A binder for this site has to satisfy two kinds of surface at once: an extended strand, whose backbone offers hydrogen bonds, and a neighbouring patch of loops and helices, where aromatic rings lie among polar and charged groups. The target is a NodB homology domain-containing protein from Paenibacillus. All structures and binding outcomes here come from computation, not measurement.

Target sequence: MYTLIYDYIELCETKEFTGFQDEKIIQDIPLSNTEDKYICLTYDDGPHPEYTPQILDTLKENEAQATFFLFGKFAEQYPSIVQRILSENHEIGNHTYSHPTLTTLDLTEIEQEILAGEEAIRKSVNYRCNLFRPPYGIFANEIVEKVMAINYKFVLWSREMQVDDWKLPGSEKMVEEILNKAKSGSIVLMHDAGGNRDQTVEATRKVIPLLKGMGYKLITISDLIKAHEHS

Starting binder sequence: QRRRRRIMILEFENKEDAFEFMKELAVELSGGEYEEVLDFEDNDENWDELVRRLAEYDVEIMPILDGIVDILIRE

Modelled complex:
């Protein structure tokens, strides 16, 4: 038994409209062509009691940072993992409270979801999220404007970095895709919850040393933004 | 390049109903090629196999809350 909660015809998801939206929507953050190389690994839908700690272990072992877009309902459930993310110098972003498809909500309901997500995180840590990523990557221009009006940056990912770990393609294929397409300023989309993430955990373990061997520094999105502003 | 795309999200109140639907959907989308999945027992290995097969048709399986599952169908 199921409920049809969304049935909509859309023109291409957000990526084809980024030209004038580049000031409002963060997908790539280009840097100078001859200096330090940066890449941001990002993980949606956590925290998860098993996958998130394994990813954090790998990040710590490699002295790397990442950005986690947390699902408020799980953040409330696993406060010690939320605390660990922040204490190990990673960044936390807001992924709503209940993971609704935003285009089914009015702007007041959207704001309520975002603020509930923020409050859920704040119950575990004294932290103010600056970044927001929409569930399923589904949004409209008025939603971007609303999110920015409540003091969030609207974050997606680099066009070539939609790894699709949820398809279970195998960790080696994920690593290969990331390495072949990486460039300074890349924002990589992966998930640490929302299904079987053993492949994502293994891909993370493999890809981080390889990226570092290529000269990349693995940093948070806010640190990448800061680096861009000084370049 | 711009094109139209239908996106449907079906929400299941429990994993068992989602699993049975995943089997039926895989058979339908494959034109019968995947008919053996109808005999799959509900376990983690078969769940992952259905996820992989449905991914061929750009169908995403998203467990959200205690037993609740969204199935995202992109046409």
């Amino acid at each position: 038994m199921y409920t049809l909660i969304y049935d909509y015809i859309e023109l291409c998801e957000t990526k084809e409209f980024t030209g004038f939206q580049d000031e409002k929507i963060i997908q790539d953050i280009p840097l100078s062509n001859t200096e330090d190389k940066y890449i941001c690994l990002t993980y949606d839908d956590g925290p998860h009691p098993e996958y998130t700690p394994q990813i954090l272990d790998t990040l710590k072992e490699n002295e790397a940072q990442a950005t986690f877009f947390l699902f408020g309902k799980f953040a409330e459930q696993y406060p010690s993992i939320v605390q660990r993310i922040l204490s190990e110098n990673h960044e936390i972003g807001n992924h709503t409270y209940s993971h609704p498809t935003l285009t089914t909500l009015d702007l007041t309901e959207i704001e309520q979801e975002i603020l509930a997500g923020e409050e859920a995180i704040r119950k575990s840590v004294n932290y103010r999220c600056n970044l927001f990523r929409p569930p399923y990557g589904i949004f409209a221009n008025e939603i971007v404007e609303k999110v920015m009006a409540i003091n969030y940056k609207f974050v997606l990912w680099s066009r070539e970095m939609q790894v699709d770990d949820w398809k279970l393609p195998g960790s080696e294929k994920m690593v290969e895709e990331i390495l072949n397409k990486a460039k300074s300023g890349s924002i990589v989309l992966m998930h640490d919850a929302g299904g079987n993430r053993d492949q994502t955990v293994e891909a993370t373990r493999k890809v981080i040393p390889l990226l570092k061997g290529m000269g990349y520094k693995l940093i948070t999105i806010s640190d990448l933004i800061k680096a861009h502003e000084h370049s | 390049q711009r094109r139209r795309r239908r996106i449907m999200i079906l929400e299941f109140e429990n994993k068992e109903d989602a699993f049975e639907f995943m089997k039926e959907l895989a058979v339908e989308l494959s034109g019968g090629e995947y008919e053996e999945v109808l005999d799959f027992e509900d376990n983690d290995e078969n769940w992952d196999e259905l996820v992989r097969r449905l991914a061929e048709y750009d169908v995403e399986i998203m467990p959200i809350l205690d037993g609740i599952v969204d199935i995202l169908i992109r046409e």

The binder is a 75-residue miniprotein. Its first strand pairs with the target's N-terminal strand, while its second strand lies near the target's Phe71, His99 and Gly194. Each variant is built on, and compared with, the best design so far, called the incumbent. Edited positions always belong to the binder.

## Variant 1: positions 9 and 63

Leucine goes in place of Ile9, and valine in place of Pro63. Ile9, in the first strand, pairs with the target's Ile5 and Tyr6 and also touches its Thr101 and Tyr136; Pro63, in the second, rests against target Gly194 and Gly195. Predicted affinity is much higher, and both edits are carried forward.

Leu9 keeps the pairing but packs only against Ile5, while Val63 forms a backbone hydrogen bond with Gly194. Binder Glu60 and Arg74 now reach Tyr136, as Met62 and Asp70 loosen from it. Restoring the backbone NH that proline lacks may help, though neither edit is tested alone.

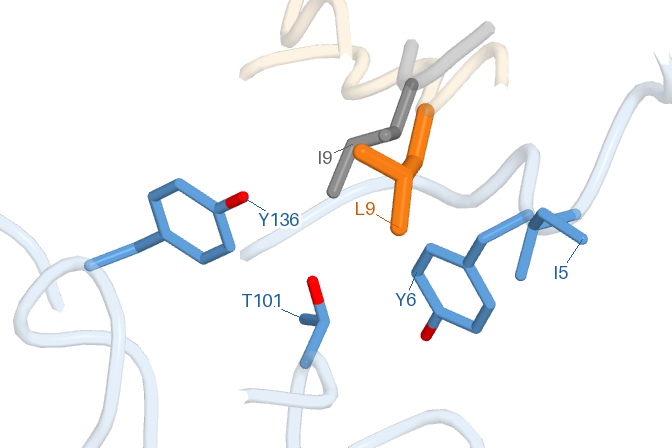
Leucine (orange) in place of Ile9 (gray), with target Ile5, Tyr6, Thr101 and Tyr136 in blue. Here and below, any dashes link polar atoms that lie close in one sampled model; some don't hold up in repeat predictions, and the text doesn't count them.

## Variant 2: positions 10 and 72

This variant has glutamine in place of Leu10, which lies against target Tyr2 and Leu4, and phenylalanine in place of Leu72, which meets target Tyr136 from the third strand. Predicted affinity is much lower.

Phe72 still meets Tyr136, but Gln10 has no stable contact, and the binder shifts, losing contacts near its N-terminus. A polar amide probably suits the Tyr2 and Leu4 surface poorly, although the larger ring may share the blame.

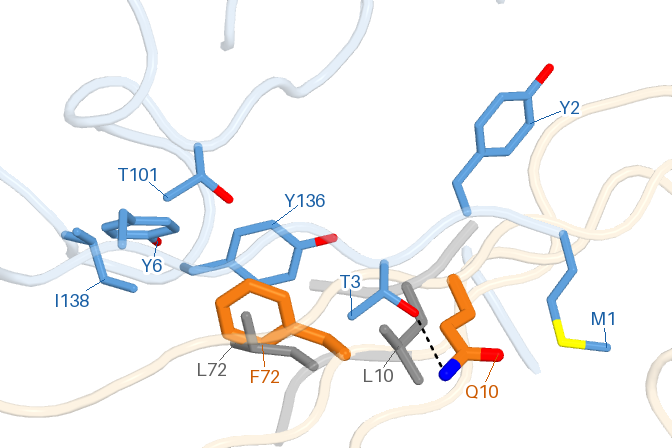
Phenylalanine in place of Leu72 and glutamine in place of Leu10, with target Tyr2, Tyr136 and Ile138.

## Variant 3: position 9

Phenylalanine is tried in place of Leu9, whose side chain touches target Ile5. Predicted affinity is about the same, so the incumbent stays. The ring adds contact with target Tyr136, while binder Phe12 leaves target Met1. Backbone pairing persists and may matter more here than side-chain size.

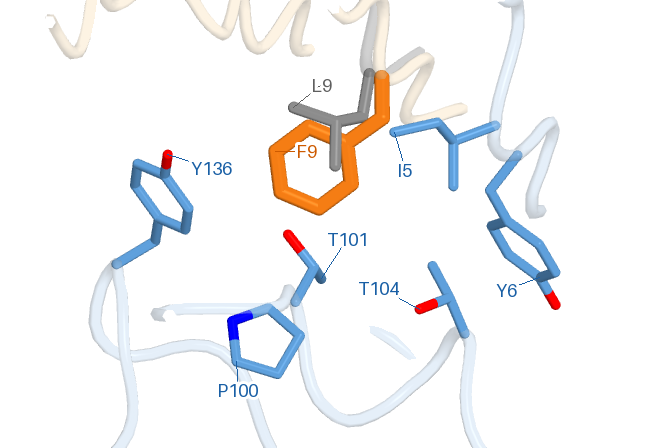
Phenylalanine in place of Leu9, with target Ile5, Tyr6 and Tyr136.

## Variant 4: position 60

The edit is phenylalanine in place of Glu60, a second-strand residue lying against target Tyr136 and Trp166. The result is much lower predicted affinity. The binder can no longer be placed reliably, so new contacts are unknown. Despite its aromatic neighbours, this position may need glutamate's charge or slender shape.

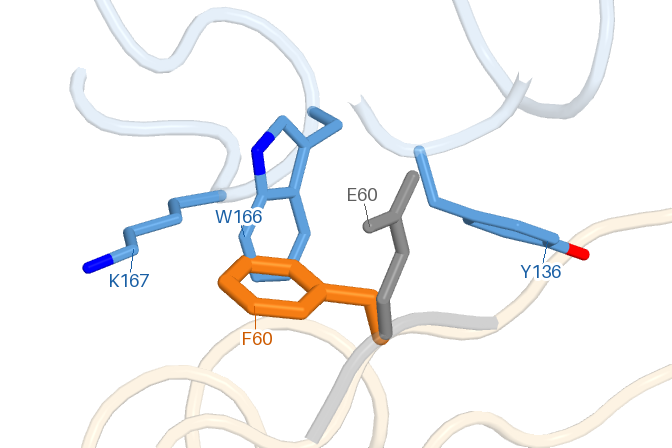
Phenylalanine in place of Glu60, overlaid on the incumbent's pose, with target Tyr136, Trp166 and Lys167.

## Variant 5: position 72

Threonine goes in place of Leu72, which leans on target Tyr136. Predicted affinity is lower. Thr72 only grazes that tyrosine, and binder Glu60 and Arg74 lose their hold on it too. Leucine's longer, nonpolar side chain seems to support a cluster of contacts around the ring.

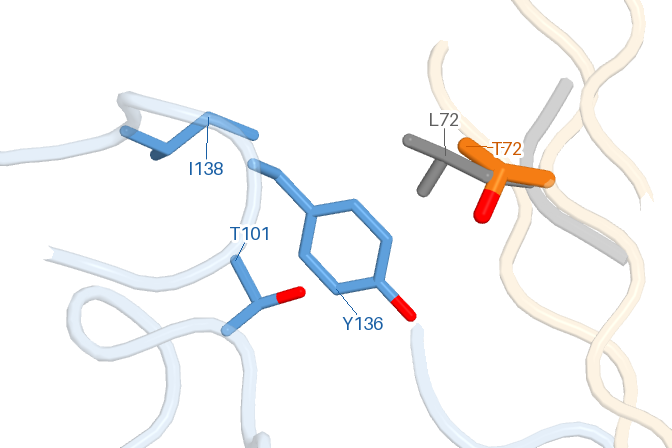
Threonine in place of Leu72, with target Thr101, Tyr136 and Ile138.

## Variant 6: position 60

With isoleucine in place of Glu60, the neighbour of target Tyr136 and Trp166, predicted affinity is much lower. No dependable binding arrangement emerges. Since a branched aliphatic group fares like an aromatic one, losing the carboxylate is a likelier cause than ring bulk alone.

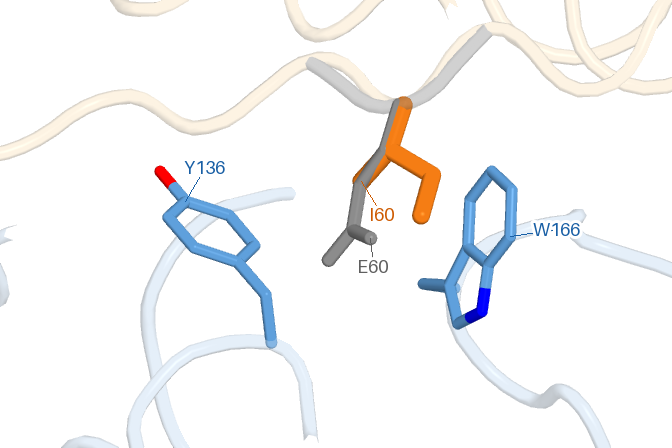
Isoleucine in place of Glu60, overlaid on the incumbent's pose, with target Tyr136 and Trp166.

## Variant 7: position 70

Tyrosine stands in place of Asp70, a third-strand residue that just brushes target Tyr136. Predicted affinity comes out much lower.

Tyr70 reaches target Ile5, and binder Ile64 and Leu65 gain contacts with target Phe74 and Tyr78 respectively, while binder Ile7 loses target Tyr8. These contacts do not readily explain the drop.

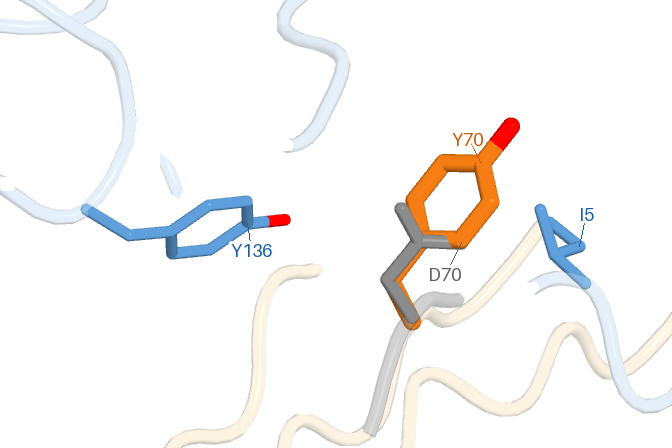
Tyrosine in place of Asp70, with target Ile5 and Tyr136.

## Variant 8: positions 17 and 62

The edits are phenylalanine in place of Asp17 and histidine in place of Met62. Asp17, in the first helix, hydrogen-bonds to the backbone of target Met1; Met62, in the second strand, nestles against target Asp45, Phe71 and His99. The pair gives lower predicted affinity.

Phe17 touches Met1 without that bond. His62 hydrogen-bonds to Asp45 and contacts target His99 and Gly194, but leaves Phe71. Losing either aspartate's bond or methionine's flexible fit could be responsible.

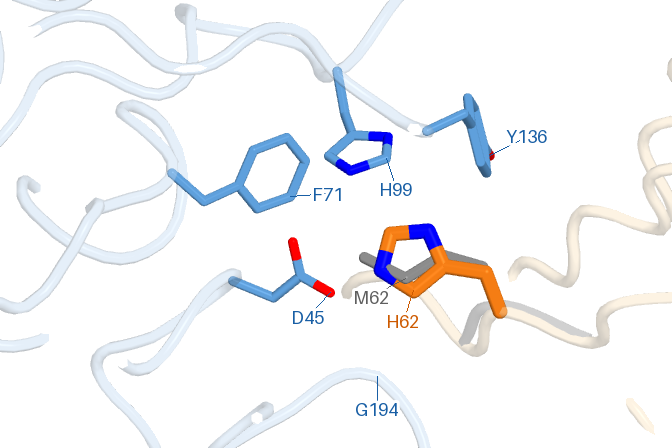
Histidine in place of Met62, with target Asp45, Phe71, His99 and Gly194.

## Variant 9: positions 4 and 60

Phenylalanine in place of Arg4, a loop residue touching target Ile9, comes with lysine in place of Glu60, beside target Tyr136 and Trp166. Predicted affinity is much lower, and the binder's placement is uncertain. Charge reversal near target Lys167 is a plausible cause, consistent with a need for glutamate, but Phe4 may contribute.

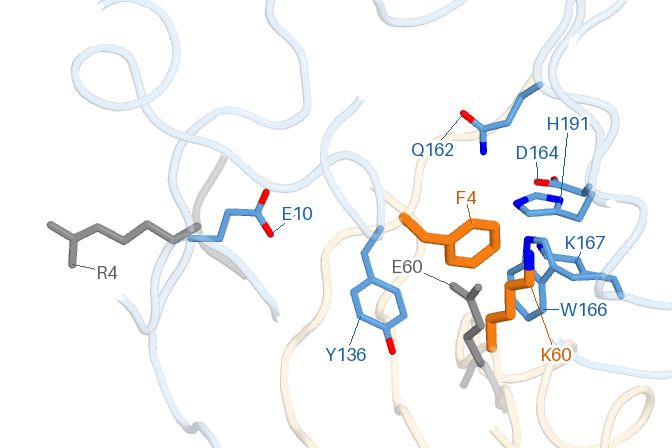
Lysine in place of Glu60 and phenylalanine in place of Arg4, overlaid on the incumbent's pose, with target Glu10, Tyr136, Trp166 and Lys167.

## Variant 10: positions 5 and 70

Tryptophan goes in place of Arg5, whose backbone pairs with target Glu10, and leucine in place of Asp70, at the fringe of target Tyr136. Predicted affinity is much lower.

Trp5 loses the pairing and only skims target Tyr8 and Glu10, while Leu70 hardly reaches Tyr136. The first strand may fray, or Asp70 may matter in a way its contacts do not show, as variant 7 suggests.

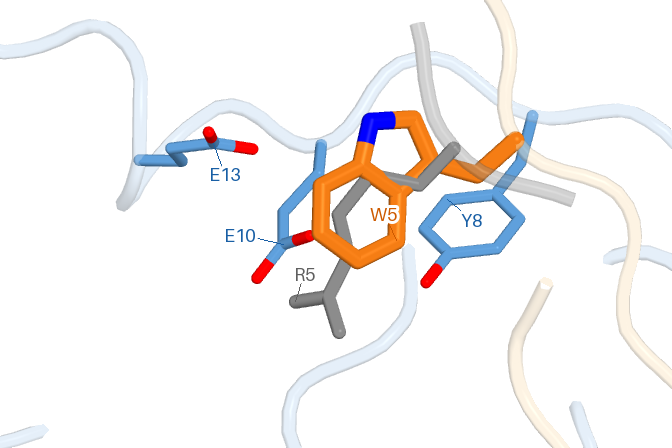
Tryptophan in place of Arg5, with target Tyr8, Glu10 and Glu13.

## Variant 11: position 1

Aspartate in place of Gln1, which has only a glancing contact with target Thr14, leaves predicted affinity essentially unchanged, and is not kept. Asp1 sits just as loosely by target Glu13, so the terminus probably contributes little. Binder Arg74 loses its hydrogen bond to target Tyr136 at no evident cost.

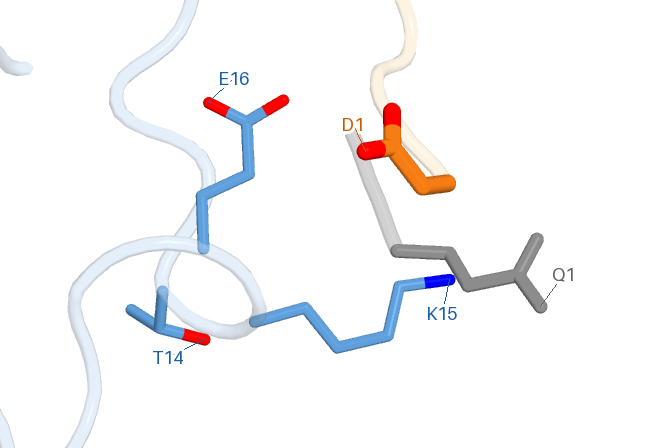
Aspartate in place of Gln1, with target Thr14, Lys15 and Glu16.

## Variant 12: position 5

Here glutamate stands in place of Arg5, the backbone partner of target Glu10. Predicted affinity holds roughly steady, and the incumbent remains.

Glu5 pairs with target Ile9 instead and touches target Leu11, while binder Arg6 loses its salt bridge to target Asp7. This end of the strand appears to accept either charge, perhaps provided some pairing survives.

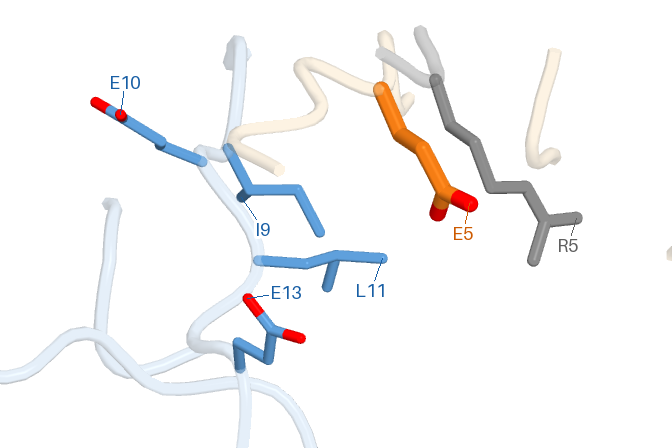
Glutamate in place of Arg5, with target Ile9, Glu10 and Leu11.

## Variant 13: positions 12 and 55

Leucine goes in place of Phe12, which covers target Met1 and Tyr2, and glutamine in place of Ala55, which faces target Trp166 and Lys167 from the third helix. Predicted affinity is much lower. The modelled complex is too uncertain to yield contacts. Glutamine could crowd a close approach, or the lost ring could matter; this pair cannot separate the two.

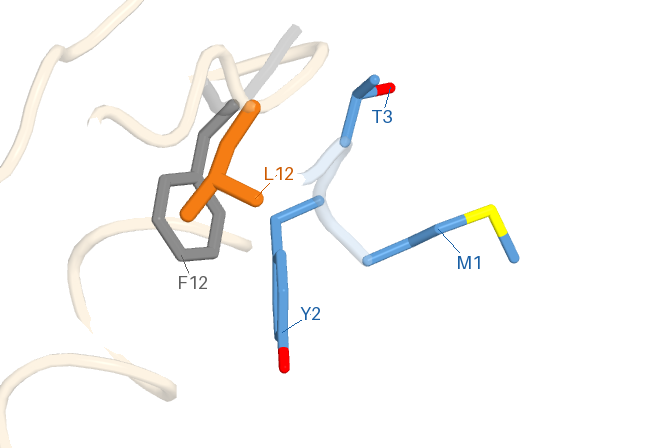
Leucine in place of Phe12, overlaid on the incumbent's pose, with target Met1, Tyr2 and Thr3.

## Variant 14: position 64

The edit is phenylalanine in place of Ile64, a second-strand residue touching target Phe71. Predicted affinity is higher, and this variant becomes the incumbent.

Phe64 contacts target Phe71, Phe74 and His99. Binder Leu65 also gains target His48 and Pro49, and binder Met62 regains target Tyr136. The broad ring likely fills an aromatic pocket that isoleucine only partly occupies.

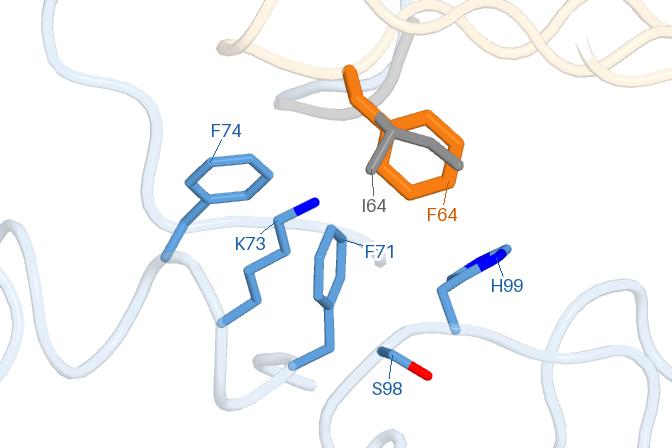
Phenylalanine in place of Ile64, with target Phe71, Phe74 and His99.

## Variant 15: position 21

Alanine is tried in place of Phe21, which reaches target Tyr2 from the first helix. Predicted affinity is little changed, and the edit is not retained. Ala21 makes no lasting target contact. Binder Leu10 and Phe12 also cover Tyr2, which may make the ring dispensable.

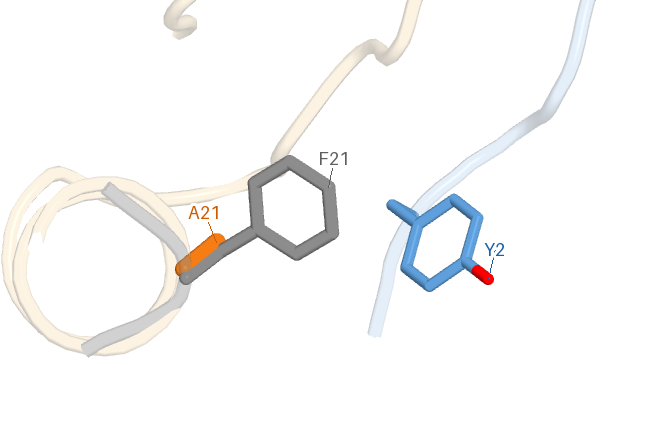
Alanine in place of Phe21, with target Tyr2.

## Variant 16: positions 6 and 12

Two first-strand edits come together: alanine in place of Arg6, which lies against target Asp7, and leucine in place of Phe12, beside target Met1 and Tyr2. Predicted affinity is about the same, so neither is carried forward.

Ala6 just grazes target Tyr8, and Leu12 keeps only Tyr2. Tolerance of leucine here points to Gln55 as the problem in variant 13, although the two backgrounds differ.

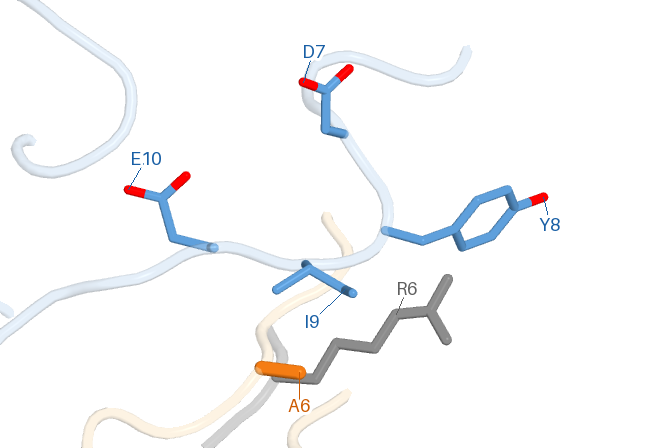
Alanine in place of Arg6, with target Asp7, Tyr8 and Ile9.

## The resulting design

The best design is variant 14, with leucine in place of Ile9, valine in place of Pro63 and phenylalanine in place of Ile64. Its predicted affinity is much higher than the starting binder's, and its interface is modelled with confidence.

Final sequence: QRRRRRIMLLEFENKEDAFEFMKELAVELSGGEYEEVLDFEDNDENWDELVRRLAEYDVEIMVFLDGIVDILIRE

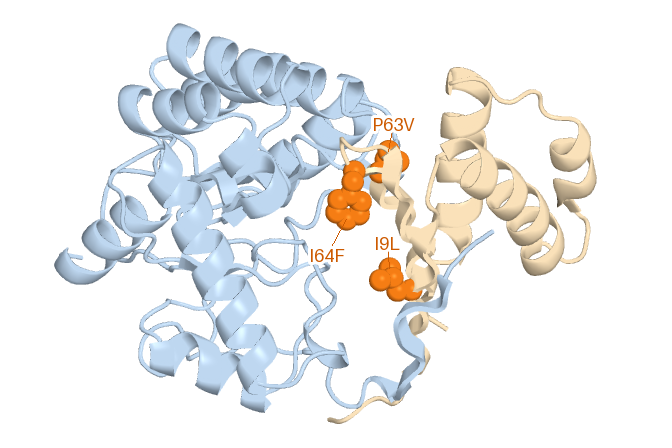
The final complex, with the target pale blue, the binder pale orange and the side chains that differ from the start as orange spheres.

The predictions favor a binder whose first strand pairs with the target's N-terminal strand, with leucine or phenylalanine at position 9 and probably a nonpolar residue at 10. On the second strand they favor glutamate at 60 and an aromatic ring at 64, facing target Phe71, Phe74 and His99. Paired edits also suggest methionine at 62 and a residue such as valine at 63, whose backbone can bond to target Gly194. Leucine at 72 suits target Tyr136, aspartate is best retained at 70, and position 55 should probably stay small.

Binder positions 1, 6, 12 and 21 tolerate the replacements tried in at least one variant, and position 5 accepts glutamate. The predictions disfavor hydrophobic replacements for Glu60 or Asp70 and a short polar side chain at 72, and extra contacts alone do not ensure higher predicted affinity.